# Mutating a minibinder against a DUF4357 domain

The target is a DUF4357 domain-containing protein from Cryobacterium.

Target sequence: MRPQPILQSPPRVDQSPQPIEASPVFTISLAKAAITAQAREIDGEFTVLQGSGARPMWVGKRHGYGGLHAKLLGDGSIVVDSSGTAMFTRDVAFASPSAAGAVITGRACNGRTAWLSTEAGETFGHWQSRGLGDGQLAGV

Starting binder: QPNGKRTPKEDDAREAFEKLVSDKVDEYMKKRGIEDSGFFFYLFDRITEEGHLRPELKGKEKEKFVDEFLQ

All structures and binding changes here come from computation rather than measurement.

## Step 1: E18L and K19L

In the binder's first helix, E18 forms a salt bridge with target R107, packs against C109 and N110, and hydrogen-bonds to the N110 backbone. K19 only grazes R107. Is the E18L/K19L version a better binder than the starting sequence?

Prediction: No, it is a far poorer binder, and is discarded. No reliable bound structure emerges. Leucine cannot replace the polar bonds of E18, a plausible cause, though the mutations are not tested separately.

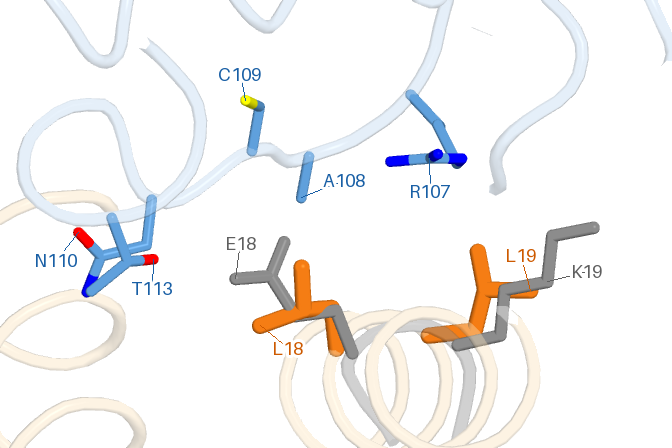
E18L and K19L near target R107, C109 and N110, with old side chains gray, new ones orange and target residues blue. Here and below, any dashes link polar atoms that lie close in one sampled model; a bond that most other predictions lack is treated as absent in the text.

## Step 2: D45N

D45, in the binder's second helix, lightly brushes target S98 and N110. Would D45N help or hurt the interaction?

Prediction: It helps, and this becomes the parent sequence, the best so far and the basis for further mutations. The N45 backbone hydrogen-bonds to target N110. Binder E35 gains a salt bridge to R62 and S37 a hydrogen bond to H63, while E18 stops packing on C109 and N110. Removing the charge may let the helix settle more favorably.

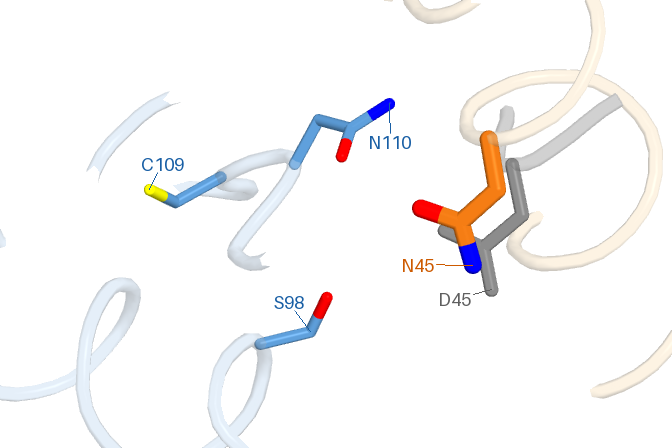
D45N beside target S98, C109 and N110.

## Step 3: E18Q and T48E

Binder E18 still bonds to target R107 and the N110 backbone, while T48, in the second helix, hydrogen-bonds to N110. Should we worry that E18Q with T48E might wreck binding?

Prediction: No, the pair should enhance it, and both mutations are kept. Q18 gives up those bonds and packs on target C109. The longer E48 packs against and hydrogen-bonds to both N110 and T113. Binder D11, D12 and E15 gain contacts with target S29, K32 and L30 respectively, while R14 and H52 lose hydrogen bonds to T113. Broader coverage may explain the gain, but neither mutation can be credited alone.

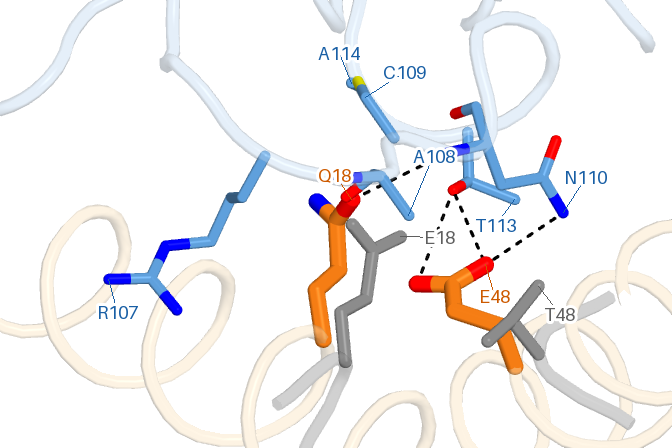
E18Q and T48E around target R107, C109, N110 and T113.

## Step 4: M29N

M29, late in the binder's first helix, packs against target H63. Does M29N leave binding unchanged?

Prediction: No, binding drops sharply, and M29 stays. The model cannot place this variant with confidence. Asparagine is shorter and more polar than methionine, so it probably covers the histidine ring poorly.

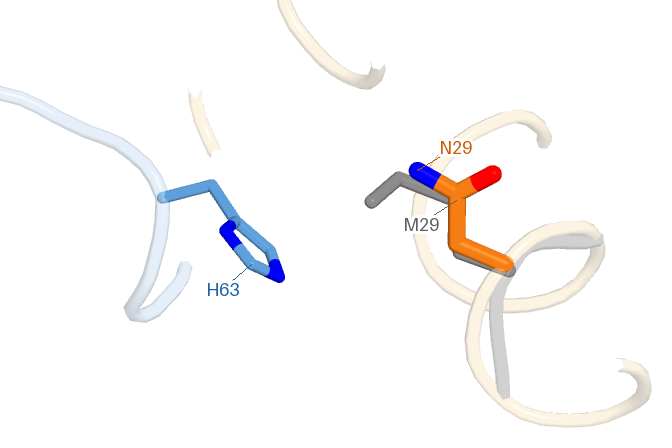
M29N near target H63, with the variant laid onto the earlier design's pose.

## Step 5: N3K

N3, in the binder's opening loop, rests against target E119. Does N3K weaken the interaction?

Prediction: No, the interaction is essentially unaffected, and the parent sequence stands. K3 only skims target T118 and E119, forming no salt bridge despite the opposite charge nearby. This loop position seems to contribute little.

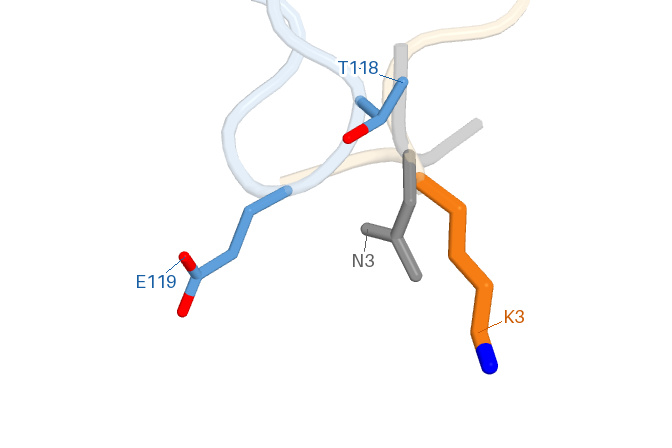
N3K beside target T118 and E119.

## Step 6: D23A

D23, in the binder's first helix, packs against target K61 and forms a salt bridge with it. Is the D23A version a better binder than the parent sequence?

Prediction: No, it is a much poorer binder, so D23 is retained. No dependable complex is modelled. Alanine has neither the charge nor the reach to pair with lysine, which suggests that this salt bridge is an anchor.

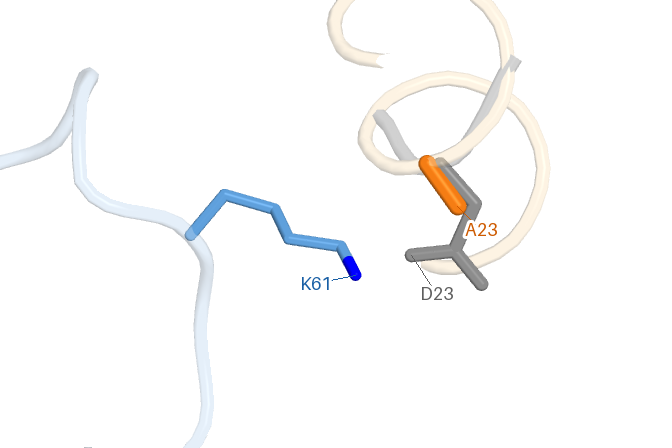
D23A near target K61, with the variant laid onto the earlier design's pose.

## Step 7: R14Q

R14, in the binder's first helix, now hydrogen-bonds to the backbone of target S29 and packs on A114. Would R14Q help or hurt?

Prediction: It helps, and Q14 joins the parent sequence. It hydrogen-bonds to target T113. Binder D12 adds packing and a hydrogen bond to the backbone at target A31, and Q18 now packs on N110. A shorter, neutral side chain may let the helix sit more snugly.

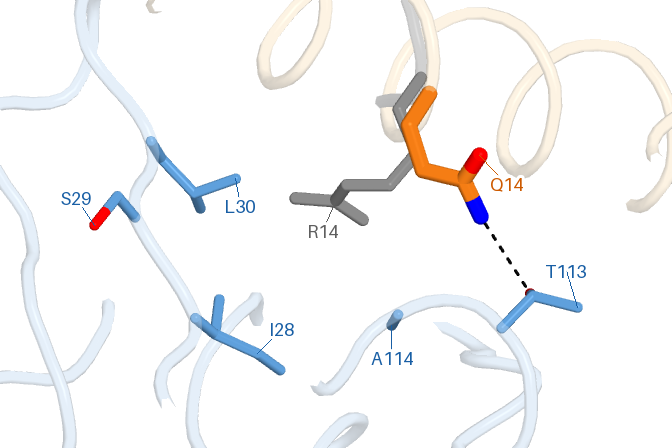
R14Q among target S29, L30, T113 and A114.

## Step 8: E27A and G38E

Neither E27 in the binder's first helix nor G38 in its second makes lasting contact with the target. Is there reason to fear that E27A with G38E ruins binding?

Prediction: No, the pair seems to leave binding alone, and is not adopted. Both new residues stay clear of the target, which probably explains the tolerance. Binder K30 comes near the like-charged target R62 without evident net cost.

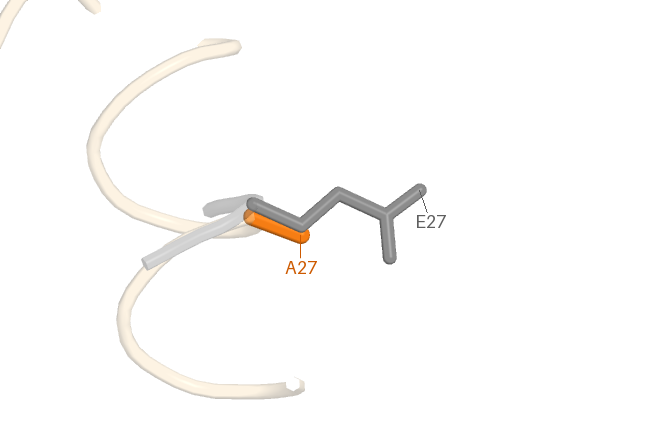
E27A, with no target residue close enough to be drawn.

## Step 9: F40L

F40, in the binder's second helix, packs against target H63 and A108. Does F40L leave binding unchanged?

Prediction: No, binding falls steeply, and F40 remains. L40 makes no steady contact with the target, and binder M29 and S37 also lose their hold on H63. Hydrophobicity alone appears insufficient here: the broad aromatic ring probably fills the space and supports its neighbors.

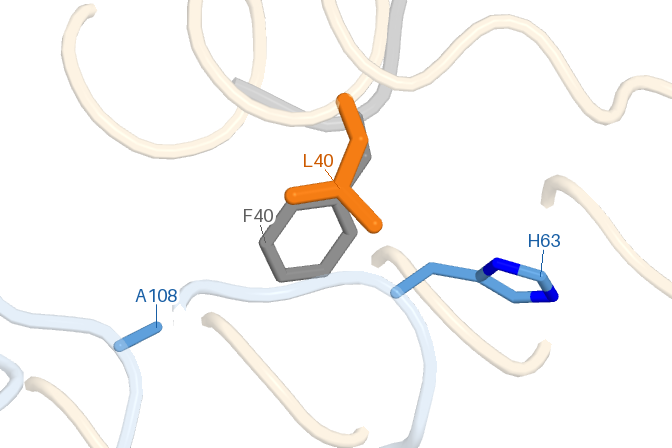
F40L beside target H63 and A108.

## Step 10: E49P

E49, in the binder's second helix, hydrogen-bonds to target N110 and forms a salt bridge with R112. Does E49P weaken the interaction?

Prediction: Yes, it weakens it greatly, and is rejected. P49 merely grazes N110, while binder Q18 loses its packing on N110 and E48 its packing on T113. New contacts from the opening loop to target G121 and T123 do not compensate. Proline removes the charge and tends to distort helices, and either effect could be responsible.

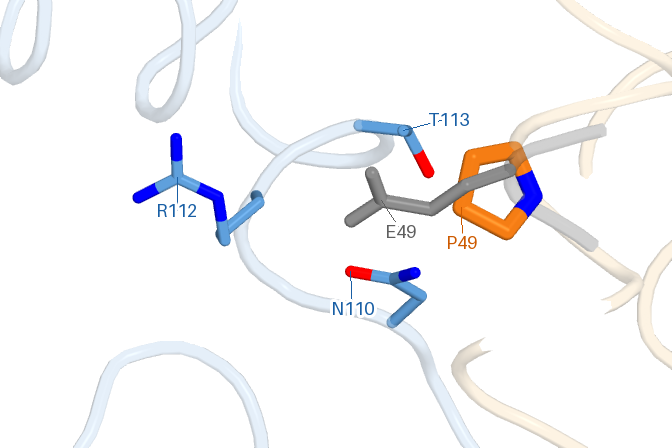
E49P near target N110, R112 and T113.

## Step 11: N45F and E48T

Binder N45 now just brushes target N110, while E48 packs against and hydrogen-bonds to N110 and T113. Does the N45F/E48T version bind better than the parent sequence?

Prediction: No, it binds far more poorly, and both mutations are dropped. Its placement on the target is uncertain. Threonine may fall short of T113, or phenylalanine may crowd N110, and this step cannot distinguish the two.

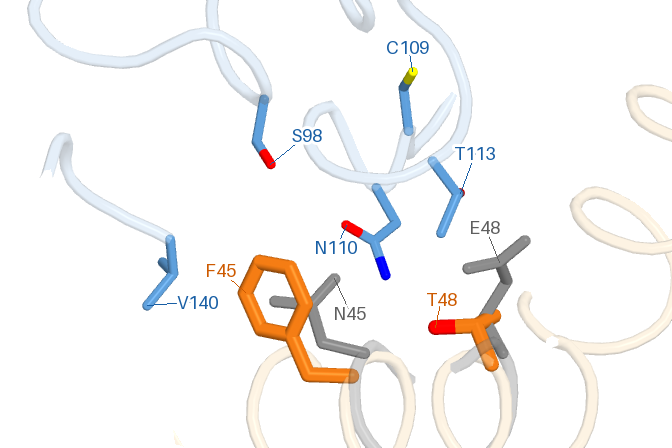
N45F and E48T near target S98, N110 and T113, with the variant laid onto the earlier design's pose.

## Step 12: M29N

In the parent sequence, which now carries Q14, M29 still packs on target H63. Would M29N help or hurt in this setting?

Prediction: It hurts, though less severely than in step 4, and M29 is kept. N29 has no lasting target contact, and binder S37 loses its hydrogen bond to H63. This again suggests that H63 needs a long, nonpolar partner.

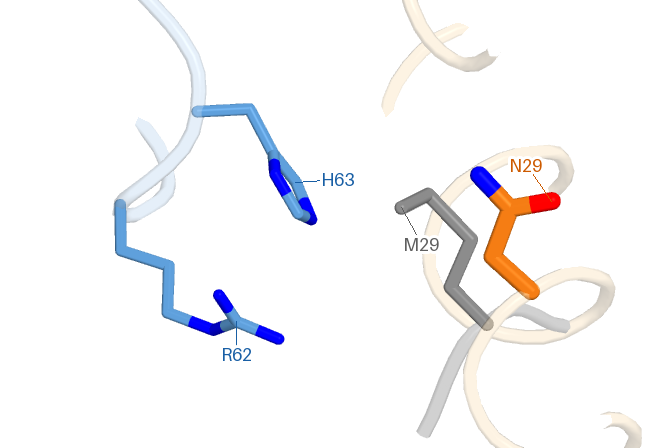
M29N beside target R62 and H63.

## Step 13: G38E

Binder G38 has no steady partner on the target. Should we worry that G38E alone might spoil binding?

Prediction: No, binding looks about the same, and the parent sequence is unchanged. E38 finds no partner either. Glutamate generally suits a helix better than glycine, but no benefit shows here.

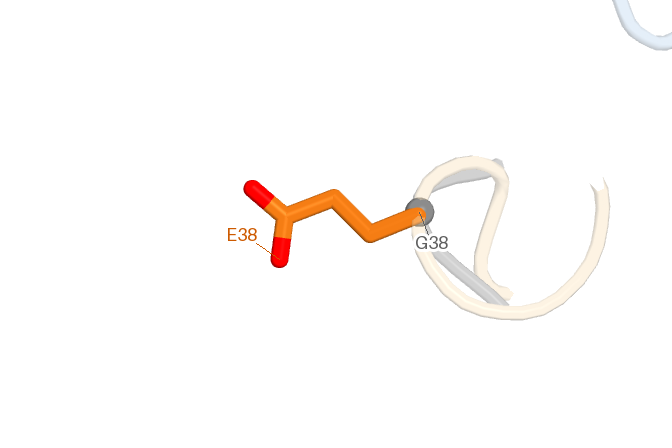
G38E, with no target residue near enough to be drawn.

## Step 14: D12F and M29Q

In the binder's first helix, D12 packs on target A31 and K32 and hydrogen-bonds to their backbone, while M29 lies against H63. Does D12F with M29Q leave binding unchanged?

Prediction: No, binding goes down a long way, and the pair is discarded. The model finds no convincing bound arrangement. Phenylalanine cannot make the hydrogen bonds of aspartate, and glutamine puts a polar group where methionine packed. Either or both could account for the loss.

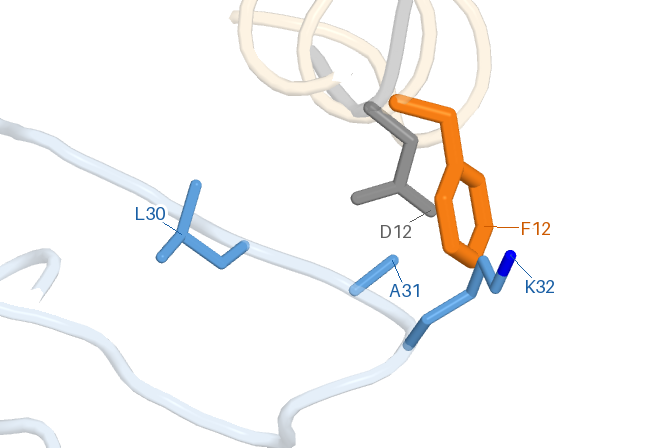
D12F near target L30, A31 and K32, with the variant laid onto the earlier design's pose.

## Step 15: S22A and L53K

S22, in the binder's first helix, lightly touches target A108, and L53, in the second, has no regular target contact. Does S22A with L53K weaken the interaction?

Prediction: No, the interaction is essentially unaffected, and neither mutation is carried forward. A22 keeps the faint touch on A108 and K53 engages nothing, so there is apparently little to gain or lose.

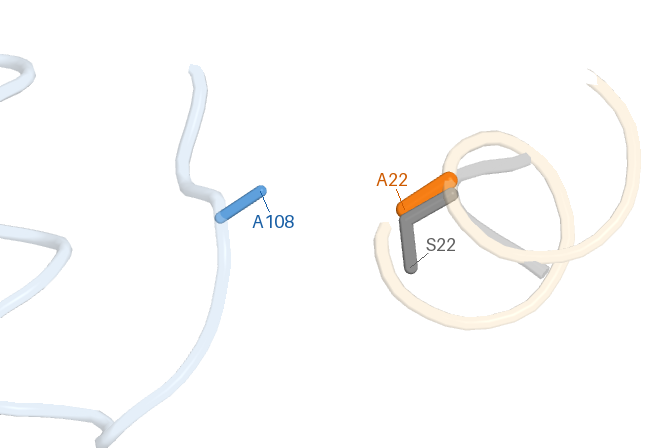
S22A beside target A108.

## Step 16: S22A

Binder S22 offers a small hydroxyl side chain at the edge of target A108. Does S22A alone make a better binder than the parent sequence?

Prediction: No, they are on par, and S22 stays. Alanine grazes A108 just as serine does, suggesting that the hydroxyl is dispensable.

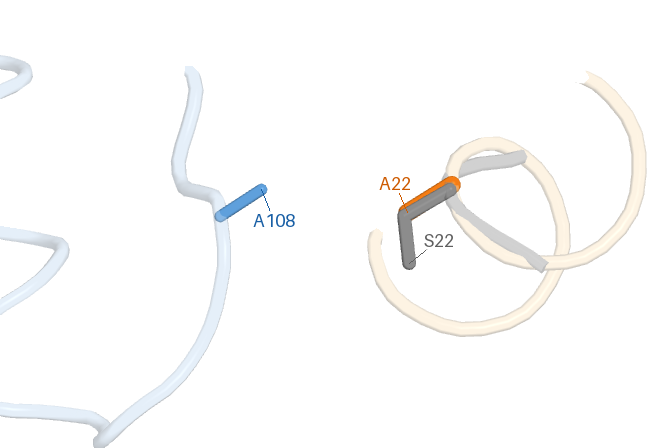
S22A alone, next to target A108.

## Step 17: G38E and L53K

G38 and L53, both in the binder's second helix, lack steady target contacts. Would G38E with L53K help or hurt?

Prediction: Neither, really, so the parent sequence stands. The added charges find no partners on the target, which probably explains their lack of effect. As in step 8, binder K30 approaches target R62.

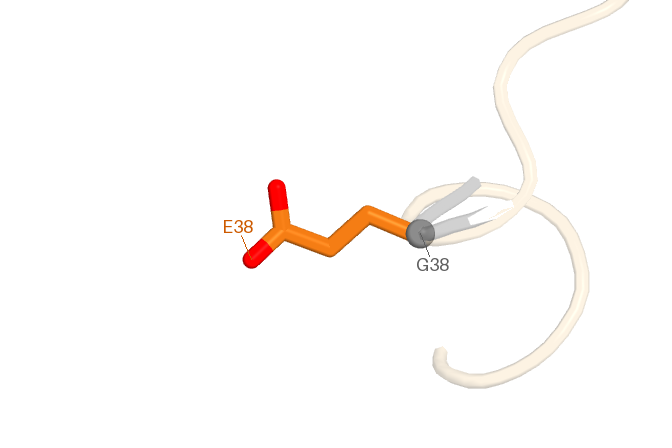
G38E, with no target residue within drawing range.

## Step 18: D26N

D26, in the binder's first helix, packs on target K61 and forms a salt bridge with R62. Should we be concerned that D26N might wreck binding?

Prediction: No, it seems to leave binding alone, and is not taken up. N26 keeps the K61 packing but loses the salt bridge. The similar shape apparently suffices, so this charge pair seems expendable.

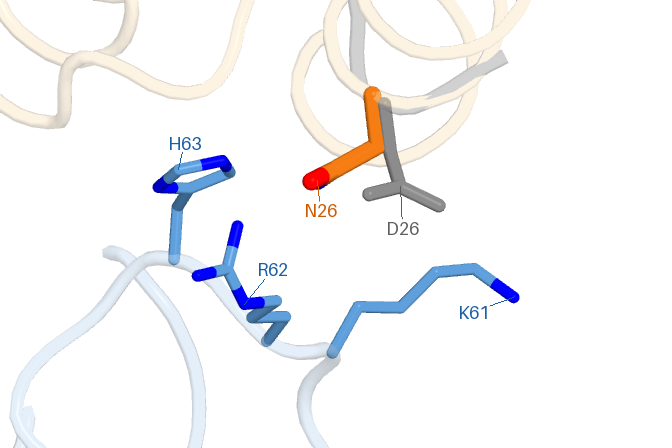
D26N beside target K61, R62 and H63.

## Step 19: G4S

G4, in the binder's opening loop, skims target L116, A120 and G121. Does G4S leave binding unchanged?

Prediction: Yes, it is essentially unchanged, and G4 is retained. S4 brushes only L116, so these glancing contacts probably count for little.

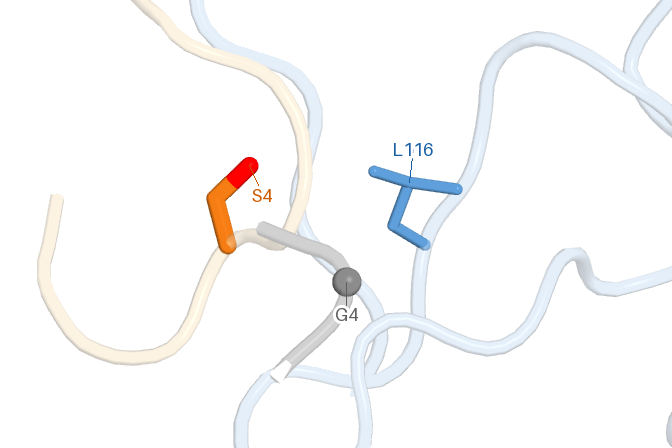
G4S near target L116, with the old binder laid onto the new pose.

## What this target wants from a binder

The best design is the parent sequence from step 7, carrying R14Q, E18Q, D45N and T48E. It is predicted to bind far better than the starting binder, with a confidently modelled interface.

Final binder: QPNGKRTPKEDDAQEAFQKLVSDKVDEYMKKRGIEDSGFFFYLFNRIEEEGHLRPELKGKEKEKFVDEFLQ

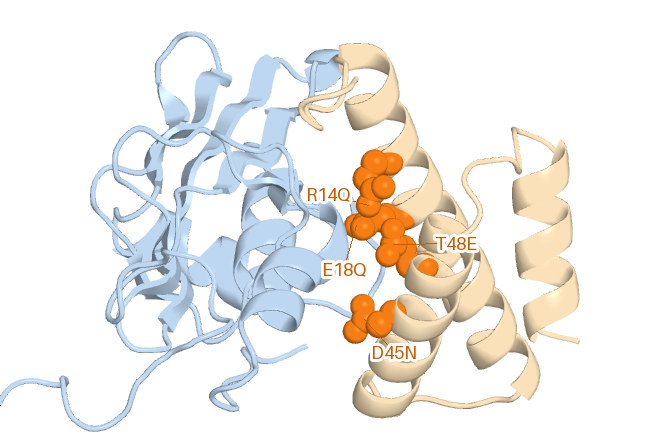
The whole final complex, with the target pale blue, the binder pale orange and side chains that differ from the start as orange spheres.

The predictions favor polar side chains around target N110 and T113. Binder Q14, Q18, E48 and E49 supply hydrogen bonds there, and neutral N45 is preferred to aspartate. The support for Q18 and E48 comes from their joint introduction.

Around target H63 and A108, the predictions favor large nonpolar residues, namely binder M29 and aromatic F40. They also favor keeping acidic D23 opposite target K61 and E49 opposite R112, whereas the charge of D26 appears optional.

Other binder contacts are modelled but never tested alone. D12 bonds to the backbone of target A31 and K32, R6 bonds to that of T113 and A114, and E15 pairs with R55 and R107. F41 covers G64 and Y65, and F44 covers A108 through N110.

The mutations tried at binder positions 3, 4, 22, 27, 38 and 53 make little predicted difference. The predictions argue against shortening M29 or F40, removing the D23 carboxylate or placing proline at 49. Less certainly, since these come only in pairs, they discourage hydrophobic replacements at 12, 18, 19 and 45.